# Mutating an antibody Fv against a glycoside hydrolase family 2 domain-containing protein

Target sequence: MVIKVLAAESDLTAASNVGNATLVRLYNGHSAVSVITRKDSGGNVIGSATVLNGAVEVFEKNATDTLTASAGGASVKVVKIAFTR

Starting antibody Fv: VH: QVQLVQSGGGVVQPRRSLRLSCAASGFTFSSSYMHWVRQAPGKGLEWVAVIYKDGNNKYYADSVKGRFTVSRDNSKNTLYLQMNSLRAEDTSVYYCARKERIGQDGDHVYYALGTWGQGTLVTVSS VL: QPVLTQPPSASGSPGQRVTISCSGSSSIIAYNEINWYQQLPGTAPKLLIYSNNKRPSGVPDRFSGSKSGTSASLAISGLQSEDEAVYYCAALENSPSNALVFGGGTKLTVL

Backbone model:
Amino acid sequence: MVIKVLAAESDLTAASNVGNATLVRLYNGHSAVSVITRKDSGGNVIGSATVLNGAVEVFEKNATDTLTASAGGASVKVVKIAFTR
Amino acid sequence: QVQLVQSGGGVVQPRRSLRLSCAASGFTFSSSYMHWVRQAPGKGLEWVAVIYKDGNNKYYADSVKGRFTVSRDNSKNTLYLQMNSLRAEDTSVYYCARKERIGQDGDHVYYALGTWGQGTLVTVSS
Amino acid sequence: QPVLTQPPSASGSPGQRVTISCSGSSSIIAYNEINWYQQLPGTAPKLLIYSNNKRPSGVPDRFSGSKSGTSASLAISGLQSEDEAVYYCAALENSPSNALVFGGGTKLTVL
């Protein structure tokens, strides 16, 4: 699977819509686990996933949904992506 | 303009019921997540319940679970709290509050309880 | 259950600067945004500070917030008699319940 990186990486120091992305590549650079929470546009929790230190995950979300990190948000990097054709 | 106007409080005996109302105006109620927060006389704030925008997801503090039911009627822009099996420790001022986007900085989005109702006193006494 | 701890009271004279602390675990304070609410006597709480140090429109810049380690702080400079109120720190739990955690509140007296 090959991805297009569509922007510069940013962090999760606060809840982020990641450039209104529908697909997000997330890297947990925090020294411990971080629980990544998806929230709707009103800031209410839809769901969460635990991400280990050093792990990379790809999340799908609605454009206006945000992601938050329970720990180490400044070290959690996110970027808008698409799958290549 | 943005307002939450509360009603339905009063003095009630233990084990009785009351329903509180919170009427919303000046914002899109059906897109907002609503909370109840209470405050016993001389005490601090205690979170009570949340209801999601479509009315299907609801969560409660352990102290009220099974006795209180939060609900909403989006066609009437009104939030409700049904309080059953009332106890003396439920005596409080009850506030409704709107969780809202308070600010945004680029992709970062900030939330808080930015709009509060005026509060409704519920007194549970014999 | 997470706990945010505040001193029960604080005081100052007009014109002075006072600070109100809010302490808790690293999981509450260090990694979450801290909001502050002001409750004037007989009124509903009002949002005073969001995201640790940001002011909503209409809040004077003599109110400021900060966060370091396991502690958050509200500072009020140029203290005025109308600042006499109870101040609460708060955090939103990142949990399915969307619960809010409030500190116990600090009653500020202006002497």

The site on this glycoside hydrolase family 2 domain-containing protein consists mainly of loop residues within S10–G19, D40–V45 and S70–G72, along with H30 and strand residues such as K39 and T66. All structures and outcomes here come from computer prediction, not measurement.

Numbering runs sequentially along each chain. Antibody residues are marked heavy-chain or light-chain, and unmarked residues are the target's. Each mutant is compared with the parent, the best design so far.

## CDR-H3 and CDR-L1

Q: Heavy-chain V109, in CDR-H3, forms a backbone hydrogen bond with A15 and rests against T66. How does the V109L mutant compare with the parent?

A: It is predicted to bind much more tightly, and becomes the parent. Leucine keeps both contacts and also reaches N17, so its extra length probably fills space that valine leaves empty.

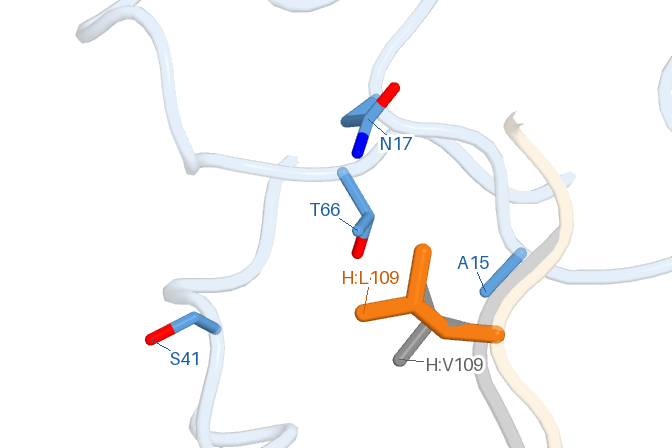
Heavy-chain V109L near A15, N17, S41 and T66, with the old side chain gray, the new one orange and target residues blue. In every panel, a dashed line is a polar contact in that particular model; the text counts only contacts that most of the models share.

Q: Heavy-chain D107 hydrogen-bonds to the backbone of N17 and G19 and lies against V18, while light-chain E33 grazes T13 and A14. What is the likely effect of heavy-chain D107S with light-chain E33M?

A: A predicted loss in binding. Serine keeps the backbone bonds and adds a bond to N17 but leaves V18, while methionine settles against T13 and A14. Losing V18 may matter, though either mutation could be responsible.

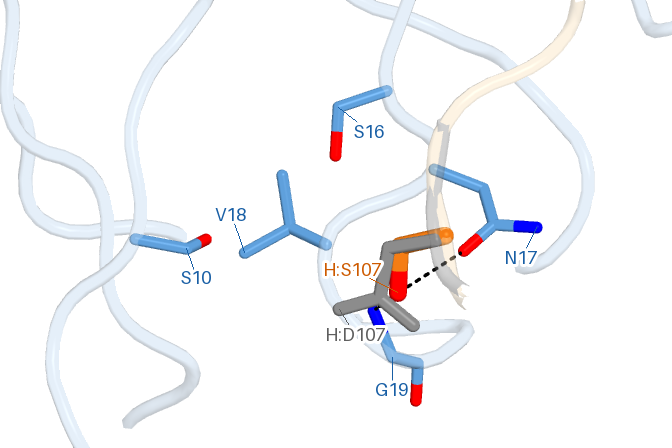
Heavy-chain D107S beside S10 and S16–G19.

Q: Light-chain Y31, in CDR-L1, hydrogen-bonds to H30 and covers H30, A71 and G72. Is Y31L an upgrade?

A: No, it is a predicted downgrade. Leucine touches only A71, which suggests that tyrosine needs its broad ring and hydroxyl to span this patch.

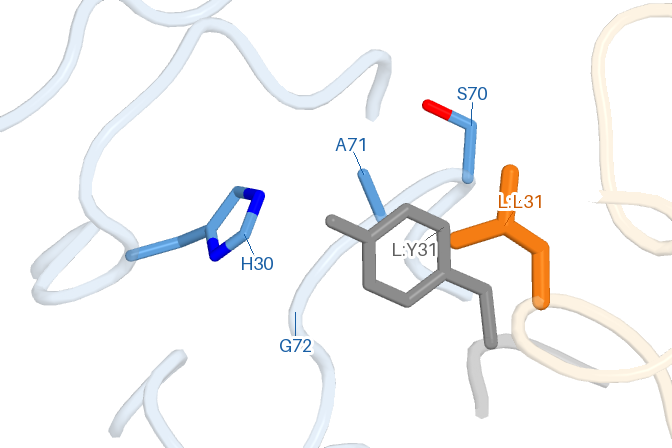
Light-chain Y31L beside H30, S70, A71 and G72.

## CDR-H3 and CDR-L3

Q: Heavy-chain Y110 sits against A14, and light-chain N94 brushes A69 and S70. Which way does affinity move with heavy-chain Y110F plus light-chain N94V?

A: Sharply downward, in the model. Phenylalanine still meets A14, and valine makes no lasting contact. Elsewhere, heavy-chain K53 loses its salt bridge to D40, heavy-chain Y33 picks up D40, and light-chain Y31 no longer lies against H30. The antibody appears to shift, but the local contacts do not explain why.

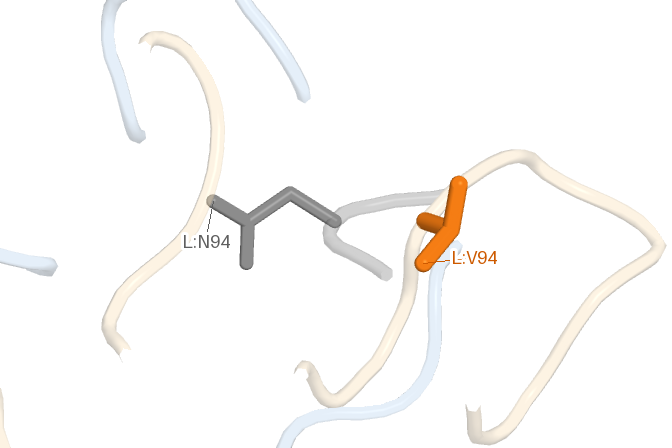
Light-chain N94V, with the old binder laid onto the new pose and no target residue close enough to draw.

Q: Heavy-chain L109 bonds to the A15 backbone and touches N17 and T66. How does the L109F mutant compare with the parent?

A: It is predicted to bind much more weakly. Phenylalanine keeps the same partners, but nearby heavy-chain D107 slips from V18 toward N17. The rigid ring may be too bulky for a space that suits leucine.

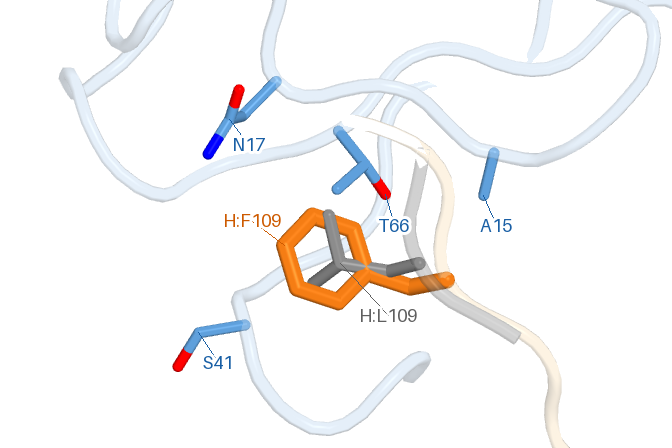
Heavy-chain L109F among A15, N17, S41 and T66.

Q: Heavy-chain H108 bonds to the D11 backbone and touches A14 and S16. Heavy-chain Y111 bonds to the S41 backbone and lies over G42 and G43. What is the likely effect of H108L with Y111H?

A: Binding is expected to weaken. Histidine preserves the tyrosine's contacts, while leucine keeps A14 and S16 but cannot bond to D11. That missing bond is a plausible cause, though neither mutation is tested alone.

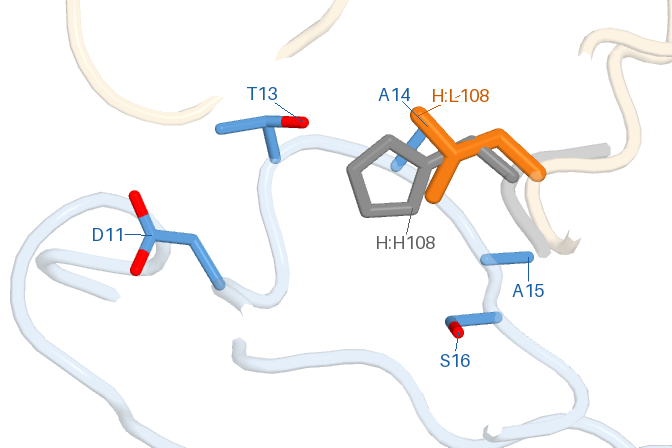
Heavy-chain H108L beside D11 and T13–S16.

Q: Heavy-chain H108 contacts D11, A14 and S16, and light-chain N98 hydrogen-bonds to K39. Is heavy-chain H108Y with light-chain N98D an upgrade?

A: Yes, it is a predicted upgrade, and becomes the parent. Tyrosine keeps histidine's contacts and adds a hydrogen bond to D11, aspartate forms a salt bridge with K39, and heavy-chain L109 now touches S41. Both new pairings are chemically well matched, so either or both may help.

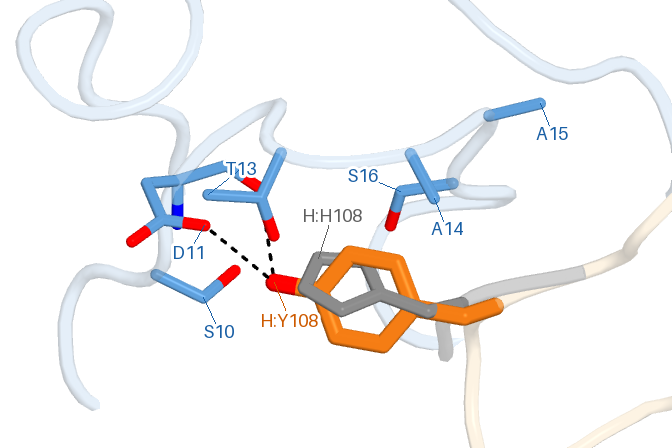
Heavy-chain H108Y beside S10, D11 and T13–S16.

## CDR-H2, CDR-H3 and the light-chain loops

Q: Heavy-chain Y52, in CDR-H2, leans on V45. Which way does affinity move with Y52W?

A: Predicted affinity stays about level, and the parent is kept. Tryptophan also touches just V45, so the larger ring seems to find nothing extra.

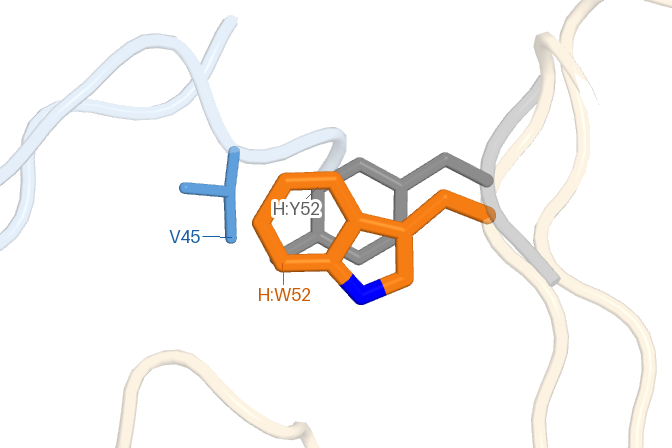
Heavy-chain Y52W next to V45.

Q: Heavy-chain Y108 bonds to D11 and touches A14 and S16, while light-chain Y31 spans H30, A71 and G72. How does heavy-chain Y108L with light-chain Y31D compare with the parent?

A: It is predicted to bind more weakly. Leucine gives up the D11 bonds. Aspartate touches A71 and bonds to the G72 backbone but loses H30. Both losses may contribute.

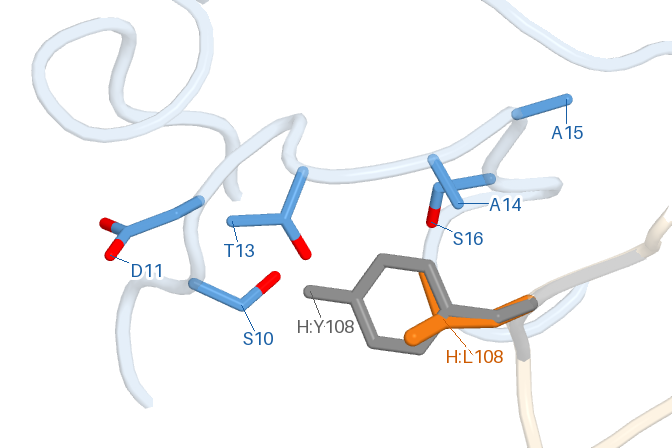
Heavy-chain Y108L beside S10, D11 and T13–S16.

Q: Heavy-chain Y108 engages D11, A14 and S16, and light-chain S95 only skims T37. What is the likely effect of heavy-chain Y108R with light-chain S95A?

A: A loss in computed binding. Arginine keeps A14 and the D11 backbone bond, forms a salt bridge with D11 and bonds to T13, but leaves S16. Alanine has no stable partner. Extra polar contacts may not make up for a ring's fit, although the serine's removal could also matter.

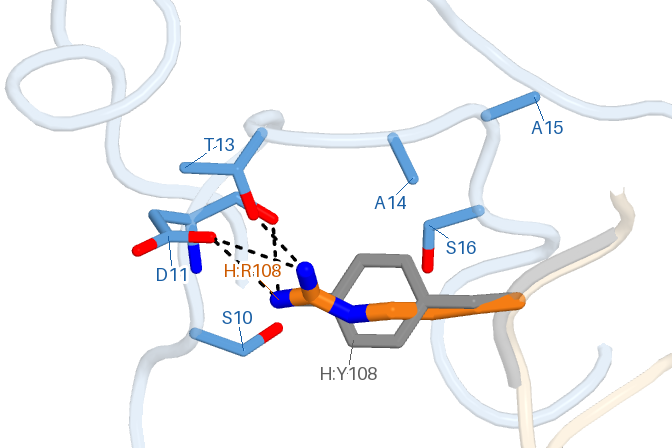
Heavy-chain Y108R beside S10, D11 and T13–S16.

Q: Heavy-chain L109 contacts A15, S41 and T66, and light-chain Y31 contacts H30, A71 and G72. Is heavy-chain L109F with light-chain Y31K an upgrade?

A: No, the prediction is a large downgrade. Phenylalanine trades S41 for N17, lysine merely grazes S70, and light-chain E33 loses contact with A14. The phenylalanine is costly even alone, and losing the H30 patch probably hurts too.

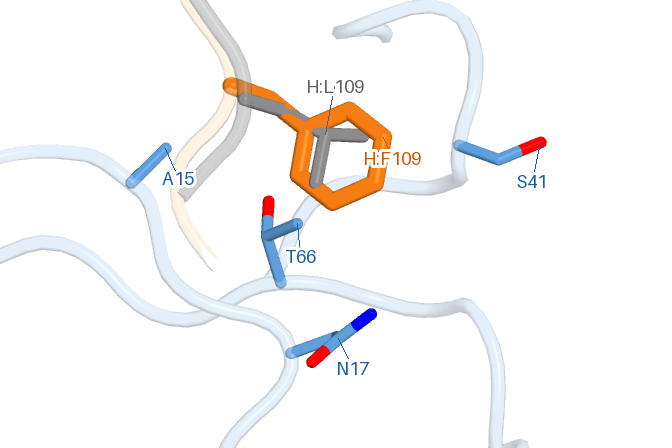
Heavy-chain L109F among A15, N17, S41 and T66.

Q: Heavy-chain Y52 touches V45, while heavy-chain Y111 lies along S41–G43 and bonds to the backbone of S41 and G43. Which way does affinity move with Y52W plus Y111F?

A: Upward, by prediction, and this mutant becomes the parent. Tryptophan keeps V45, and phenylalanine covers G42 and G43 without the hydrogen bonds. Since the tryptophan alone changes little, the gain probably comes from phenylalanine or the pairing. Glycines expose flat backbone to a ring, and the hydroxyl's bonds may not repay the cost of shedding water.

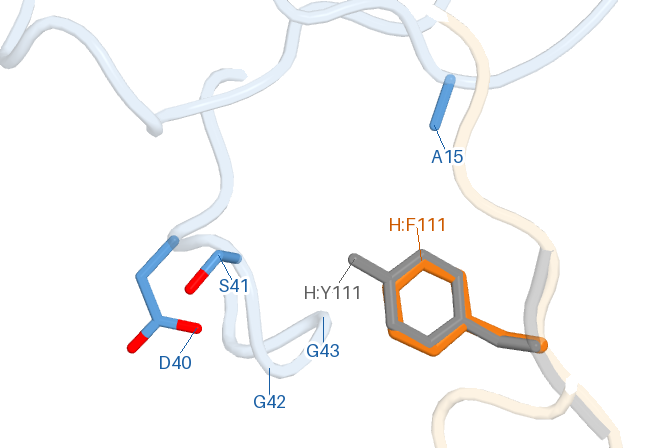
Heavy-chain Y111F beside A15 and D40–G43.

Q: Heavy-chain K53, in CDR-H2, forms a salt bridge with D40 and touches N44. How does the K53N mutant compare with the parent?

A: It is predicted to bind about equally well, so lysine stays. Asparagine keeps N44 and loses the salt bridge, which apparently adds little.

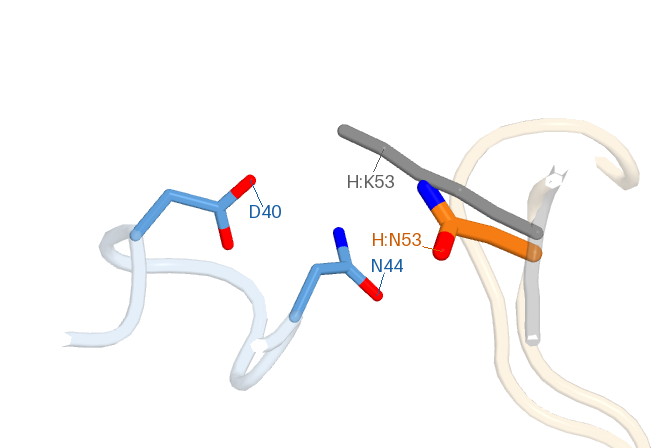
Heavy-chain K53N near D40 and N44.

Q: Heavy-chain F111 covers G42 and G43, and light-chain Y31 covers H30, A71 and G72. What is the likely effect of heavy-chain F111Y with light-chain Y31K?

A: A large predicted loss. Tyrosine regains the S41 backbone bond, while lysine abandons the patch for S70. Light-chain N94 gains a bond to T68, and light-chain E33 leaves A14. Earlier mutants suggest that both mutations could contribute.

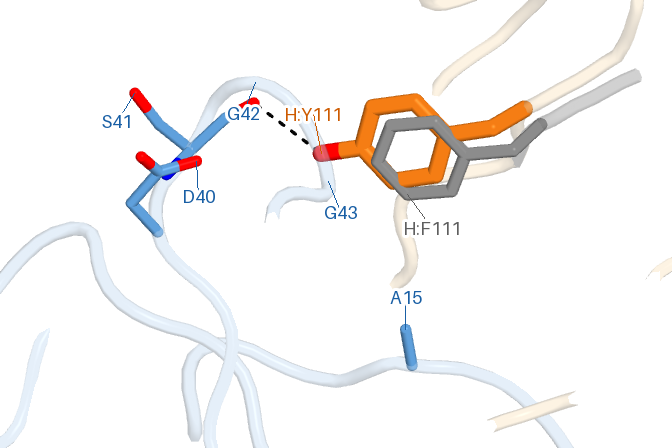
Heavy-chain F111Y beside A15 and D40–G43.

Q: Heavy-chain Y108 contacts D11, A14 and S16, and heavy-chain L109 contacts A15, S41 and T66. Is Y108F with L109F an upgrade?

A: No, it is a computed downgrade. The first phenylalanine has no hydroxyl to bond with D11, and the second trades S41 for N17. Heavy-chain D107 also loses V18, and light-chain E33 loses A14. Heavy-chain L109F could explain the drop alone, leaving the hydroxyl's value uncertain.

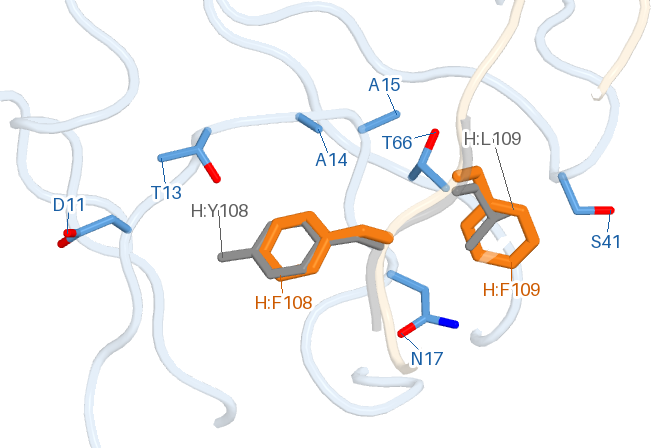
Heavy-chain Y108F and L109F near D11, T13–A15, N17, S41 and T66.

Q: Heavy-chain L109 meets A15, S41 and T66, and heavy-chain F111 lies over G42 and G43. Which way does affinity move with L109F plus F111L?

A: Steeply downward, the model predicts. The new phenylalanine again trades S41 for N17, and heavy-chain D107 loses V18. The new leucine only skims K39, G42 and G43. Crowding at one position and poor coverage at the other may both contribute.

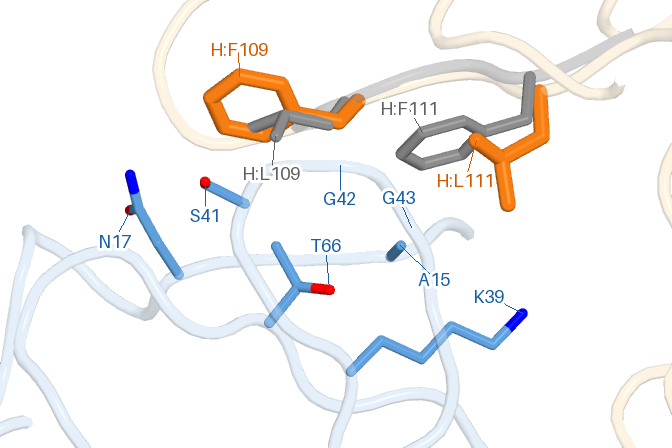
Heavy-chain L109F and F111L near A15, N17, K39, S41–G43 and T66.

## The whole interface

The best design carries heavy-chain Y52W, H108Y, V109L and Y111F with light-chain N98D. It has a confidently modelled interface and is predicted to bind far better than the starting Fv.

Final sequence: VH: QVQLVQSGGGVVQPRRSLRLSCAASGFTFSSSYMHWVRQAPGKGLEWVAVIWKDGNNKYYADSVKGRFTVSRDNSKNTLYLQMNSLRAEDTSVYYCARKERIGQDGDYLYFALGTWGQGTLVTVSS VL: QPVLTQPPSASGSPGQRVTISCSGSSSIIAYNEINWYQQLPGTAPKLLIYSNNKRPSGVPDRFSGSKSGTSASLAISGLQSEDEAVYYCAALENSPSDALVFGGGTKLTVL

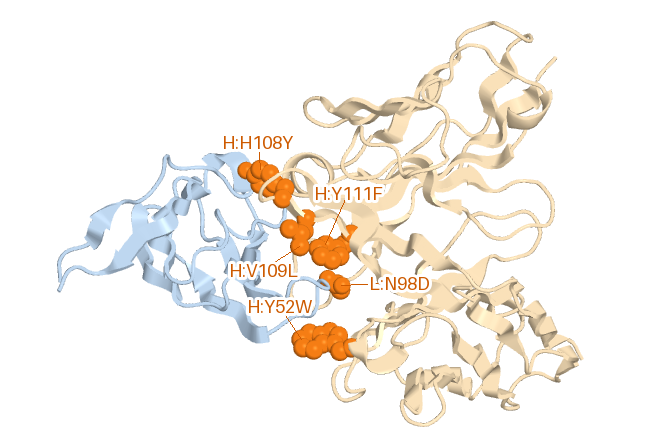
The final complex, with the target pale blue, the binder pale orange and side chains that differ from the start as orange spheres.

The predictions favor a CDR-H3 that forms backbone bonds with A15 and N17 and fits closely against the loops. Heavy-chain position 109 gives the clearest lesson: leucine does much better than either valine or phenylalanine beside T66. Light-chain position 31 favors tyrosine across H30, A71 and G72.

Paired mutations give less certain support for tyrosine at heavy-chain 108 facing D11, phenylalanine at heavy-chain 111 over the glycines, and aspartate at light-chain 98 opposite K39. Heavy-chain positions 52 and 53 tolerate the substitutions tried.

The predictions argue against a ring at heavy-chain 109, non-aromatic residues at light-chain 31, and combining heavy-chain Y110F with light-chain N94V. Extra hydrogen bonds or salt bridges do not reliably help, and the shape of the side chain appears to count at least as much.